Nanobody variants against a bacterial phosphohistidine phosphatase

Target, bacterial phosphohistidine phosphatase: MKRISLLRHAKSSWDHPGLADFDRPLNQRGRRDAPEMGRRFKARGQIPDLIITSPALRAITTARMAARQMGFPEGNIIEEHALYHANASRILAIVQSLESYAEHVMLIGHNPGFNDLANRLSEARIDNLPTAAVFCVDFDVEDWSDIGTGQGRFVYFDCPKRPFQN

Starting nanobody and first reference, numbered sequentially along the chain: EVQLLESGGGEVQPGGSLRLSCAASGFTVSKSLVSWYRQAPGKQREWVSDISIDGDTDYAESVKGRFTISRDNAKNTLYLQMSSLRAEDTAVYYCARIQYGLGGPDVVWGQGTLVTVKP

Predicted starting complex, target first:
């Protein structure tokens, strides 16, 4: 059994017009929502074995804040530049490269790639993966290299505003 | 033992073509993320292209339309077809296999093959 949690970074600020996109920080809502989602992950027993995040400031900050609430050691968070604005195929390729002892990976990154991948993994469909939203899918495989499109079983979706669909 | 062995580098004129090969052993290319990187003199190693398990290809913006990645699963070999070569393509080209685990990313590199685009 392998589990993927796709977490879009929390809401970022546009109040710093001189900053590069990579360096845009979370805004006040994002700083509230990221720890809230981490608290929900812990309460649901959804603590991953691996966290891999885009190194963009808004993504790594989301990862750190959620990890603190989950009790996941911040020093074990993997920063992966290939997730910075990655398309769905690139994100899937990273998942397929995970070592087999890992059972639950959380990836933190950006739309449209995260939304697009969420729509490729199972029969579930979403129009938009909001900031700080999580999309969770299970696969009945022994190796991550055997993960393919359409093979997953949708587990749940959650976001700070709670637009959940069964 | 995981090994990657690049070949096919050499000297070429601007606008010329080369085909690089990466022979893999100790793992299956078609079941792995295998990528091309390059390192120009005095520069950091930069990503060039990869091919997913599903056969989807991706390219750095600087090489799109000029380079084509492919693989031959029977030979367990990755290829990079380079065309319309420019002086800025001069670099040592590496293939790499990347895995992610508890200790972070684990990358196996080949020894590299030198591509020189003259004048």
């Amino acid at each position: 059994m392998k589990r993927i949690s796709l977490l879009r970074h929390a809401k970022s600020s546009w109040d710093h017009p001189g900053l590069a996109d990579f360096d845009r920080p979370l805004n006040q809502r994002g700083r509230r929502d990221a720890p809230e989602m981490g608290r929900r992950f812990k309460a649901r027993g959804q603590i991953p074995d691996l966290i891999i995040t885009s190194p963009a400031l808004r993504a790594i900050t989301t990862a750190r804040m959620a990890a603190r609430q989950m009790g996941f050691p911040e020093g074990n968070i993997i920063e992966e530049h290939a997730l910075y604005h990655a398309n769905a195929s690139r994100i899937l390729a990273i998942v397929q490269s995970l070592e087999s002892y890992a059972e639950h990976v959380m990836l933190i990154g950006h739309n449209p790639g995260f939304n697009d991948l969420a729509n490729r993994l199972s029969e579930a469909r979403i129009d938009n993966l909001p900031t700080a939203a999580v999309f969770c899918v299970d696969f009945d495989v022994e190796d991550w290299s055997d993960i393919g499109t359409g093979q997953g079983r949708f587990v749940y979706f959650d976001c700070p505003k709670r637009p959940f669909q069964n | 033992e995981v090994q990657l062995l690049e070949s096919g580098g050499g000297e070429v004129q601007p606008g010329g073509s080369l085909r690089l090969s990466c022979a893999a052993s100790g793992f299956t290319v078609s079941k792995s993320l295998v990528s091309w990187y390059r390192q120009a003199p005095g520069k950091q190693r930069e990503w060039v292209s990869d091919i997913s398990i599903d056969g989807d290809t991706d390219y750095a913006e600087s090489v799109k339309g000029r380079f084509t990645i492919s693989r031959d699963n029977a030979k367990n070999t990755l290829y990079l077809q380079m065309s319309s070569l420019r002086a800025e393509d001069t670099a040592v080209y590496y293939c790499a296999r990347i895995q992610y685990g508890l200790g972070g990313p684990d990358v196996v590199w080949g020894q590299g093959t030198l591509v020189t685009v003259k004048p």

All structures and outcomes here are computed predictions, not measurements, and real binding may differ.

1. The binder's Ile53, in CDR2, rests against target Gln96 and Ser145. Which way does predicted affinity move with I53V? Upward, and this variant becomes the reference. Val53 keeps the contact with Gln96, while binder Gln99 now meets target Glu99. The shorter branched side chain may let the binder settle more comfortably.

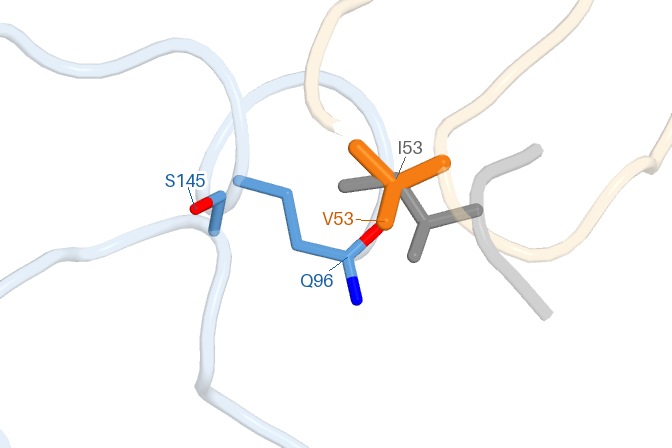
I53V, with the old side chain in gray, the new one in orange, and target Gln96 and Ser145 in blue. Dashes in these pictures mark polar contacts in a single prediction; only those that persist from model to model count as bonds in the text.

2. The binder's Tyr100, in CDR3, lies among target Ile52, Ile78, Glu80, Ile94, Ser97 and Leu98. It hydrogen-bonds to Glu80 and pairs its backbone with those of target Ser97 and Glu99. Is modelled binding gained or reduced with Y100V? Greatly reduced. No reliable bound arrangement emerges, probably because valine is too short to fill this largely hydrophobic site and has no hydroxyl for Glu80.

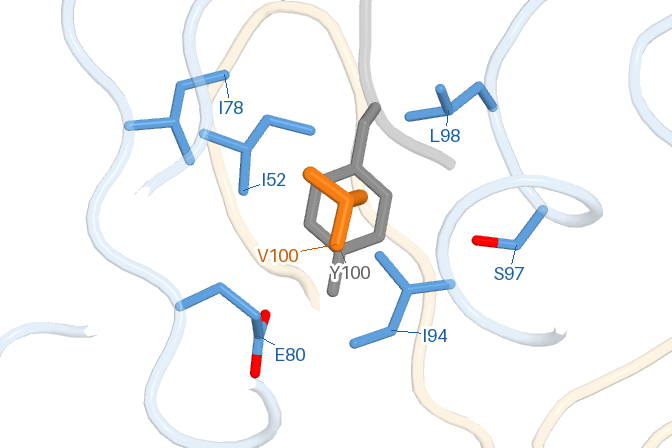
Y100V among target Ile52, Ile78, Glu80, Ile94, Ser97 and Leu98.

3. The binder's Asp58, in CDR2, forms a salt bridge with target Arg90, while binder Tyr100 occupies the site just described. Is predicted complex formation favoured or disfavoured by D58Q with Y100L? Strongly disfavoured, and the binder cannot be placed with confidence. A charge and an aromatic ring disappear together, so this step cannot divide the blame.

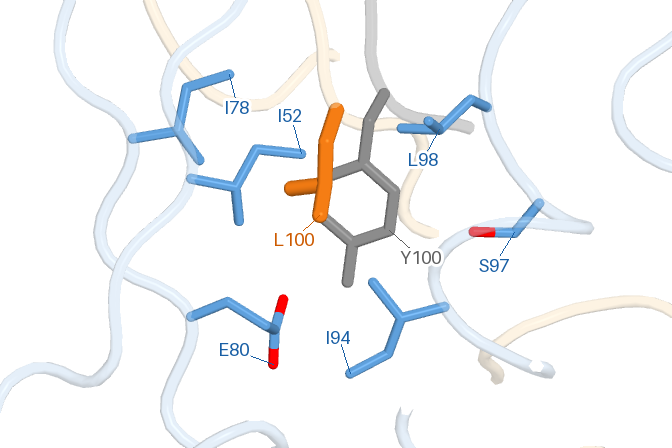
Y100L among target Ile52, Ile78, Glu80, Ile94, Ser97 and Leu98.

4. The binder's Gly101, in CDR3, only grazes target Leu50, Ile78, Glu99 and Tyr101. Which is expected to bind more strongly, G101N or the reference? The reference, by a wide margin. The variant finds no convincing position on the target. Glycine may be needed because space is tight or because the loop takes a turn that other residues resist.

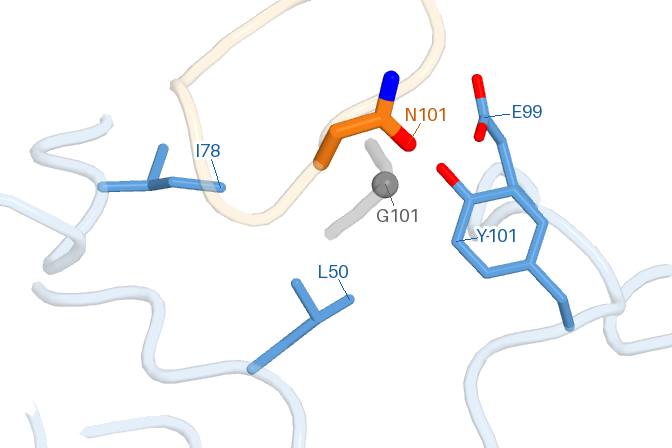
G101N laid onto the earlier design's pose, beside target Leu50, Ile78, Glu99 and Tyr101.

5. Further along CDR3, the binder's Gly104 brushes target Ile78. Should G104M go into an affinity-maturation round? No; it is predicted to undermine binding severely. Methionine might seem a good partner for isoleucine, but no dependable complex results. This glycine may matter more for the loop's shape than for its own contact.

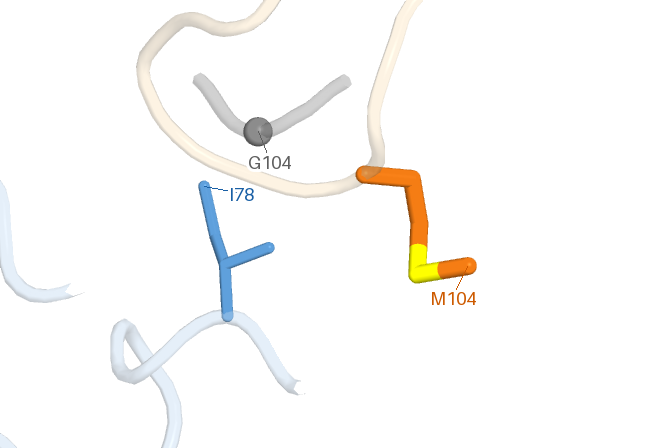
G104M beside target Ile78.

6. The binder's Pro105, also in CDR3, leans on target Ile78. Where does computed affinity go with P105R? Sharply upward, making this the new reference. Arg105 forms a salt bridge with target Glu80, although binder Leu102 loses contact with target Leu50. Pairing with an acid at the edge of the hydrophobic site likely outweighs the lost packing.

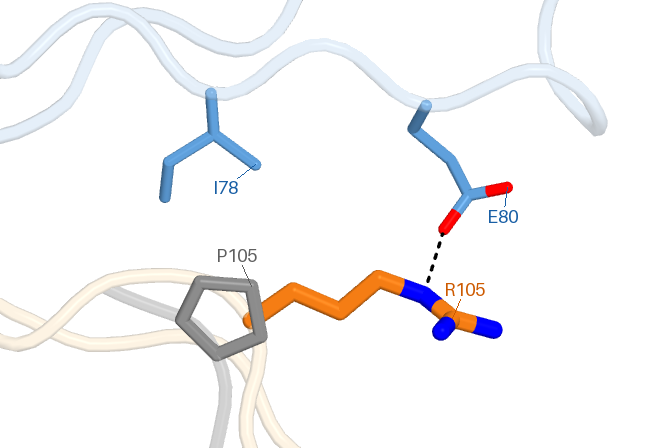
P105R beside target Ile78 and Glu80.

7. The binder's Leu102, in CDR3, sits against target Tyr101. Is predicted binding gained or reduced with L102Y? Neither; it is about the same, and the reference stays. Tyr102 touches target Asp49, Leu50 and Tyr101 and makes a backbone hydrogen bond to Tyr101. The broader contact brings no evident benefit, suggesting that extra bulk matters little here.

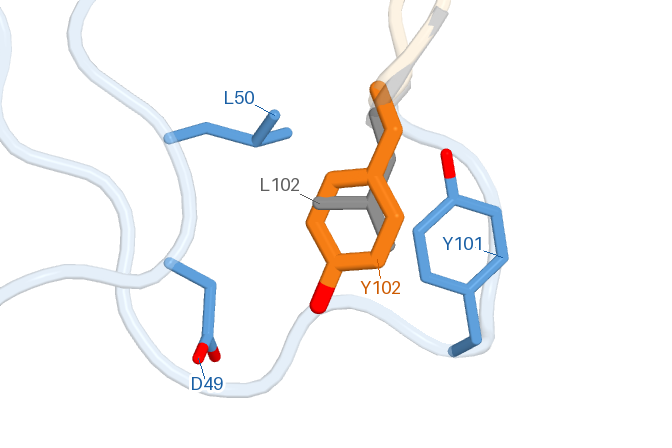
L102Y beside target Asp49, Leu50 and Tyr101.

8. The binder's Gln99, in CDR3, lies against target Glu99. Is modelled complex formation favoured or disfavoured by Q99N? Disfavoured. Asn99 makes only glancing contact with target Ser97 and Glu99. The replacement keeps the amide but is one methylene shorter, so reach is the likely problem.

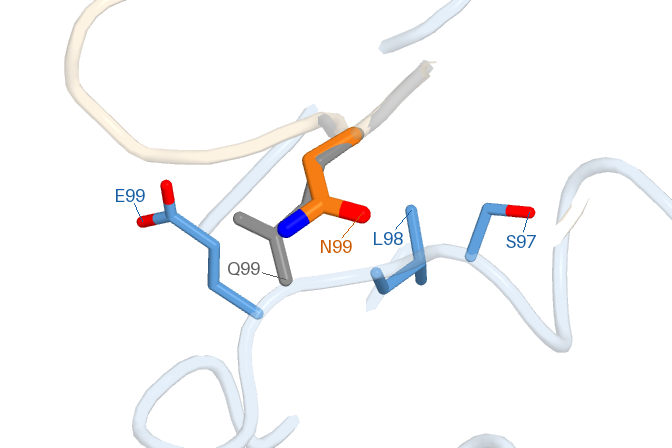
Q99N beside target Ser97, Leu98 and Glu99.

9. The binder's Asp54, in CDR2, hydrogen-bonds to target Gln96, and binder Leu102 touches target Tyr101. Rank D54S with L102K against the reference: which binds more strongly in the prediction? The variant, which becomes the reference. Ser54 keeps the bond to Gln96, and Lys102 stays against Tyr101 while adding a backbone hydrogen bond to it. That bond, or a more positive charge near the target's acidic residues, may help, but neither replacement can be credited alone.

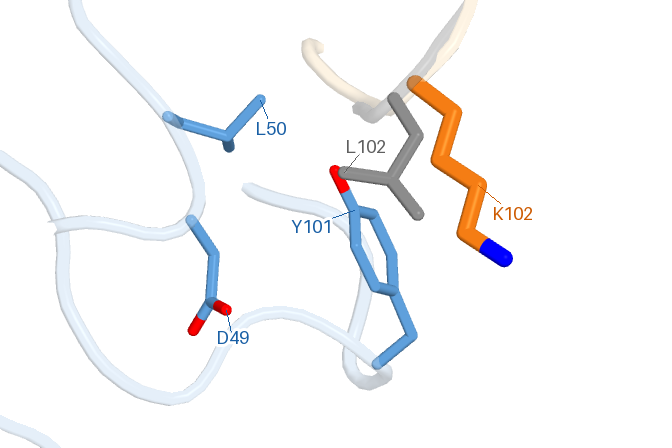
L102K beside target Asp49, Leu50 and Tyr101.

10. The binder's Asp58 and Arg105 form salt bridges with target Arg90 and Glu80, respectively. Should D58I with R105G be taken into affinity maturation? No; the pair is expected to weaken binding greatly, and the binder's placement becomes uncertain. Neither new residue can form a salt bridge, and glycine may also loosen CDR3, though the separate costs are unknown.

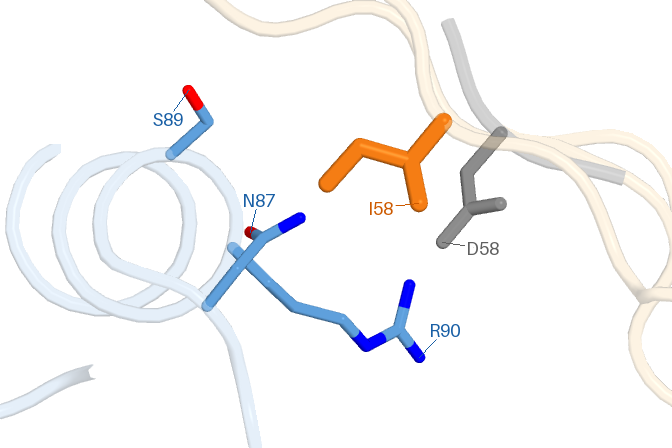
D58I beside target Asn87, Ser89 and Arg90.

11. The binder's Gln99 still rests on target Glu99. Which way does predicted affinity move with Q99R? It stays about level, so Gln99 is kept. Arg99 preserves that contact and hydrogen-bonds to the backbone of target Ser97, but forms no salt bridge with Glu99. Together with step 8, this suggests that sufficient length counts for more than charge here.

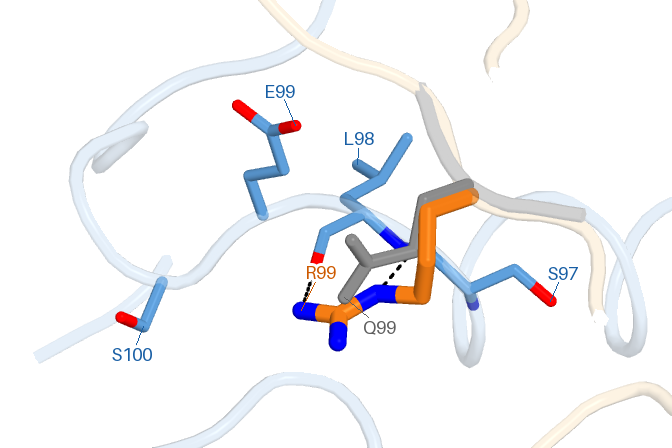
Q99R beside target Ser97, Leu98, Glu99 and Ser100.

12. The binder's Tyr100 now contacts target Ile52, Glu80, Ile94, Ser97 and Leu98, with its hydrogen bonds intact. Is computed binding gained or reduced with Y100L alone? Greatly reduced. Leu100 retains only the packing against Ile52 and Leu98 and the backbone bond to target Glu99. Binder Lys102 also loses its bond to target Tyr101, and a new contact between framework Trp47 and target Arg90 does not compensate. As with valine, hydrophobicity seems a poor substitute for tyrosine's ring and hydroxyl.

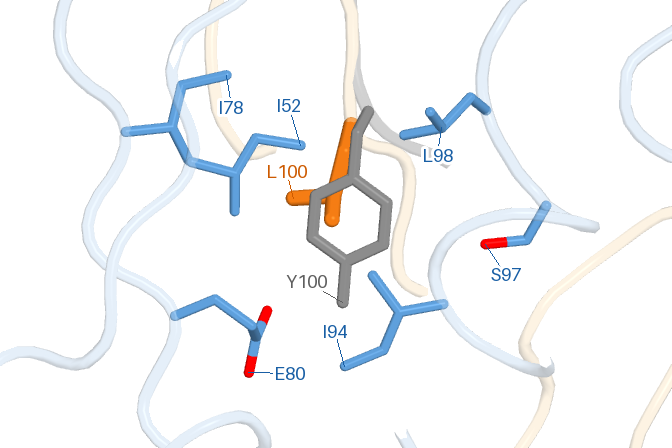
Y100L among target Ile52, Ile78, Glu80, Ile94, Ser97 and Leu98.

13. The binder's Asp50, in CDR2, forms a salt bridge with target Arg90, while binder Lys102 touches and hydrogen-bonds to target Tyr101. Is predicted complex formation favoured or disfavoured by D50H with K102R? Disfavoured. His50 merely rests against Arg90. Arg102 keeps the Tyr101 contacts and adds a backbone hydrogen bond to target Glu99, and binder Arg105 gains packing against target Glu80. The lost salt bridge is a plausible cause, but this step does not isolate it.

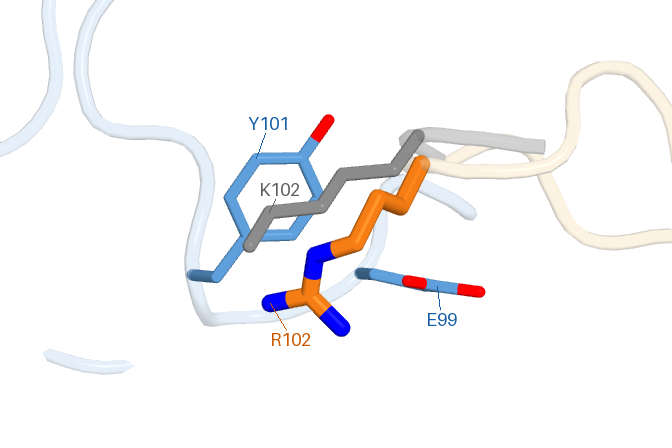
K102R beside target Glu99 and Tyr101.

14. The binder's Ser52, in CDR2, sits against Ala93 on a target helix. Which is modelled to bind more strongly, S52R or the reference? The reference. Arg52 still touches Ala93 and hydrogen-bonds to target Ser89, but brings its positive charge close to target Arg90. Meanwhile, binder Ser54 loses its bond to target Gln96, and binder Asp56 its packing against Ser89. Crowding and repulsion may both contribute.

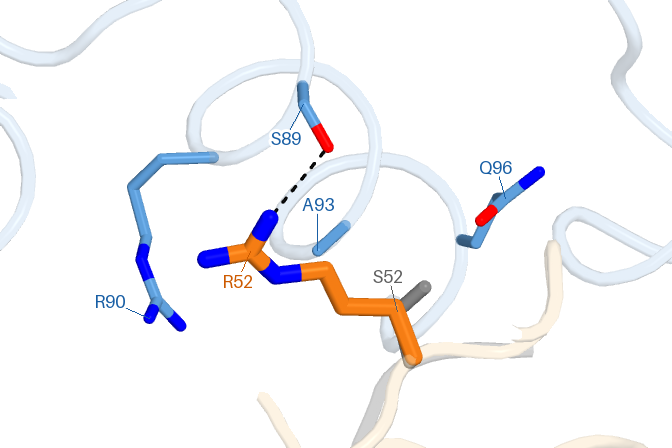
S52R beside target Ser89, Arg90, Ala93 and Gln96.

15. The binder's Asp58 pairs its charge with target Arg90. Does D58E belong in an affinity-maturation round? It is optional; predicted binding is about unchanged, and the reference keeps Asp58. Glu58 touches Arg90 without forming the salt bridge. A nearby negative charge may be enough, or this particular bridge may contribute little.

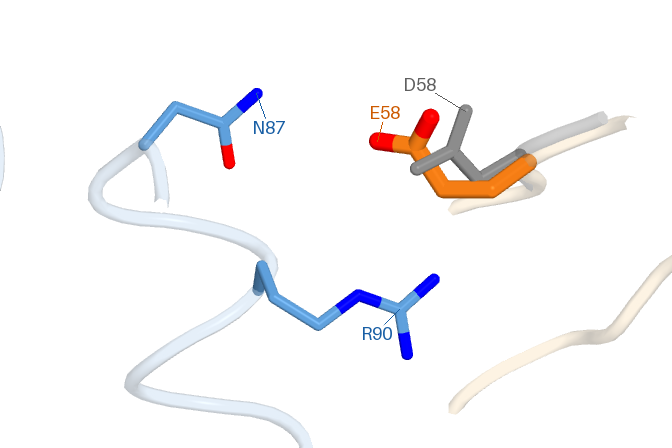
D58E beside target Asn87 and Arg90.

16. The binder's Leu33, in CDR1, makes only faint contact with target Arg90, Ala93 and Ser97. In which direction does expected affinity move with L33Q? Downward. Gln33 gains a hydrogen bond to Ser97, but that may not repay the cost of stripping water from a polar amide.

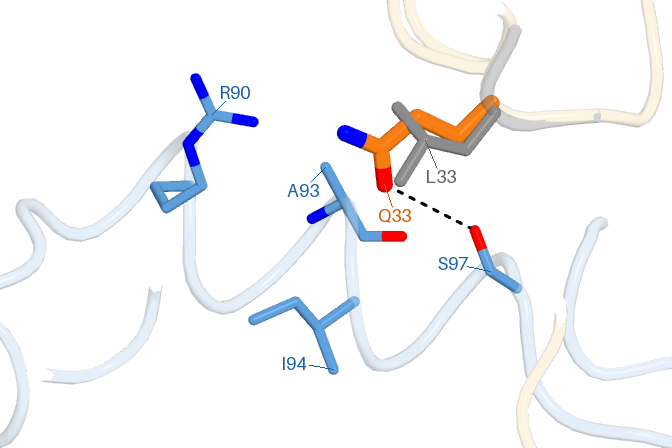
L33Q beside target Arg90, Ala93, Ile94 and Ser97.

17. The binder's Leu33 remains at the fringe of target Arg90, Ala93 and Ser97. Is modelled binding gained or reduced with L33E? Greatly reduced, even though Glu33 forms a salt bridge with Arg90. The contacts alone do not explain this. A partly buried charge may cost even more than glutamine's amide, especially with binder Asp50 and Asp58 already gathered around the same arginine.

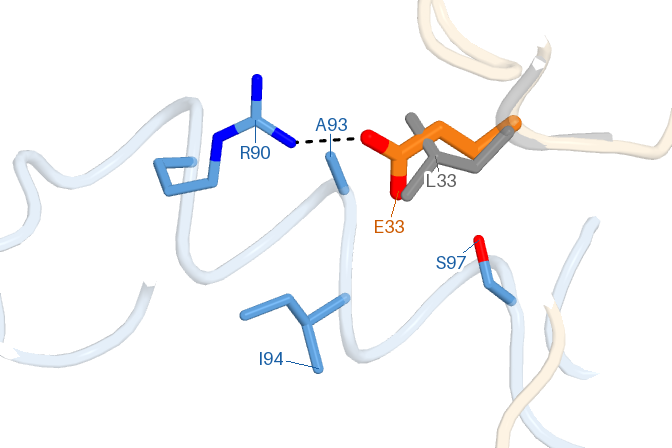
L33E beside target Arg90, Ala93, Ile94 and Ser97.

18. The binder's Ser52 still lies against target Ala93. Is computed complex formation favoured or disfavoured by S52E? Strongly disfavoured. Glu52 touches target Ser89 and Ala93, but binder Ser54 again loses its bond to target Gln96, and binder Asp56 its packing against Ser89. Long side chains of either charge disrupt the same neighbours, which points to size as a shared problem. Nearby binder acids may add to glutamate's penalty.

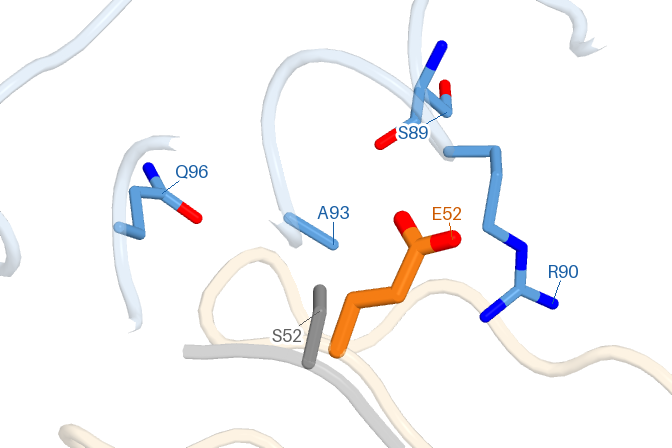
S52E beside target Ser89, Arg90, Ala93 and Gln96.

The best design overall is the reference from step 9. It carries I53V, D54S, L102K and P105R, has a confidently modelled interface, and is predicted to bind far better than the start.

Its sequence: EVQLLESGGGEVQPGGSLRLSCAASGFTVSKSLVSWYRQAPGKQREWVSDISVSGDTDYAESVKGRFTISRDNAKNTLYLQMSSLRAEDTAVYYCARIQYGKGGRDVVWGQGTLVTVKP

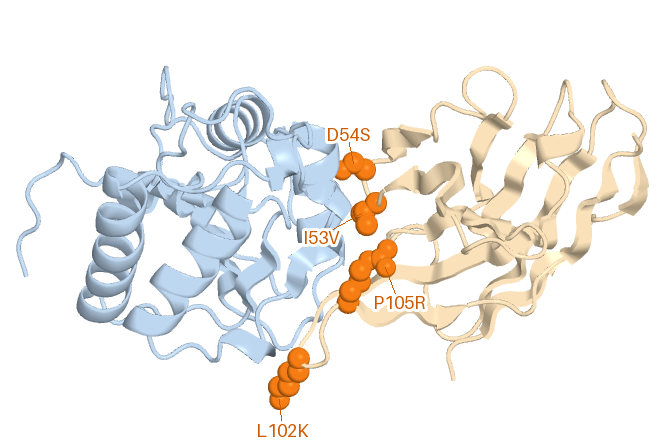
The whole final complex, with the target in pale blue, the binder in pale orange, and side chains that differ from the start as orange spheres.

The predictions favour a binder anchored by CDR3. Its Tyr100 fills the site lined by target Ile52, Ile94 and Leu98, hydrogen-bonds to target Glu80, and pairs with the target backbone at Ser97 and Glu99. Around this anchor, they favour arginine at binder position 105 to pair with Glu80, glycine at 101 and 104, and a side chain with at least glutamine's reach at 99. Binder position 102 appears more tolerant, with lysine in the best design.

Along the target helix, the predictions favour acids at binder positions 50 and 58 facing target Arg90, although those charges are only removed alongside other replacements. They also favour compact residues at binder positions 52 to 54, here serine, valine and serine, and nonpolar leucine at 33. The binder changes to avoid are aliphatic replacements for Tyr100, larger residues at Gly101 or Gly104, long charged side chains at 52, and glutamine or glutamate at 33, even where the model shows a new hydrogen bond or salt bridge.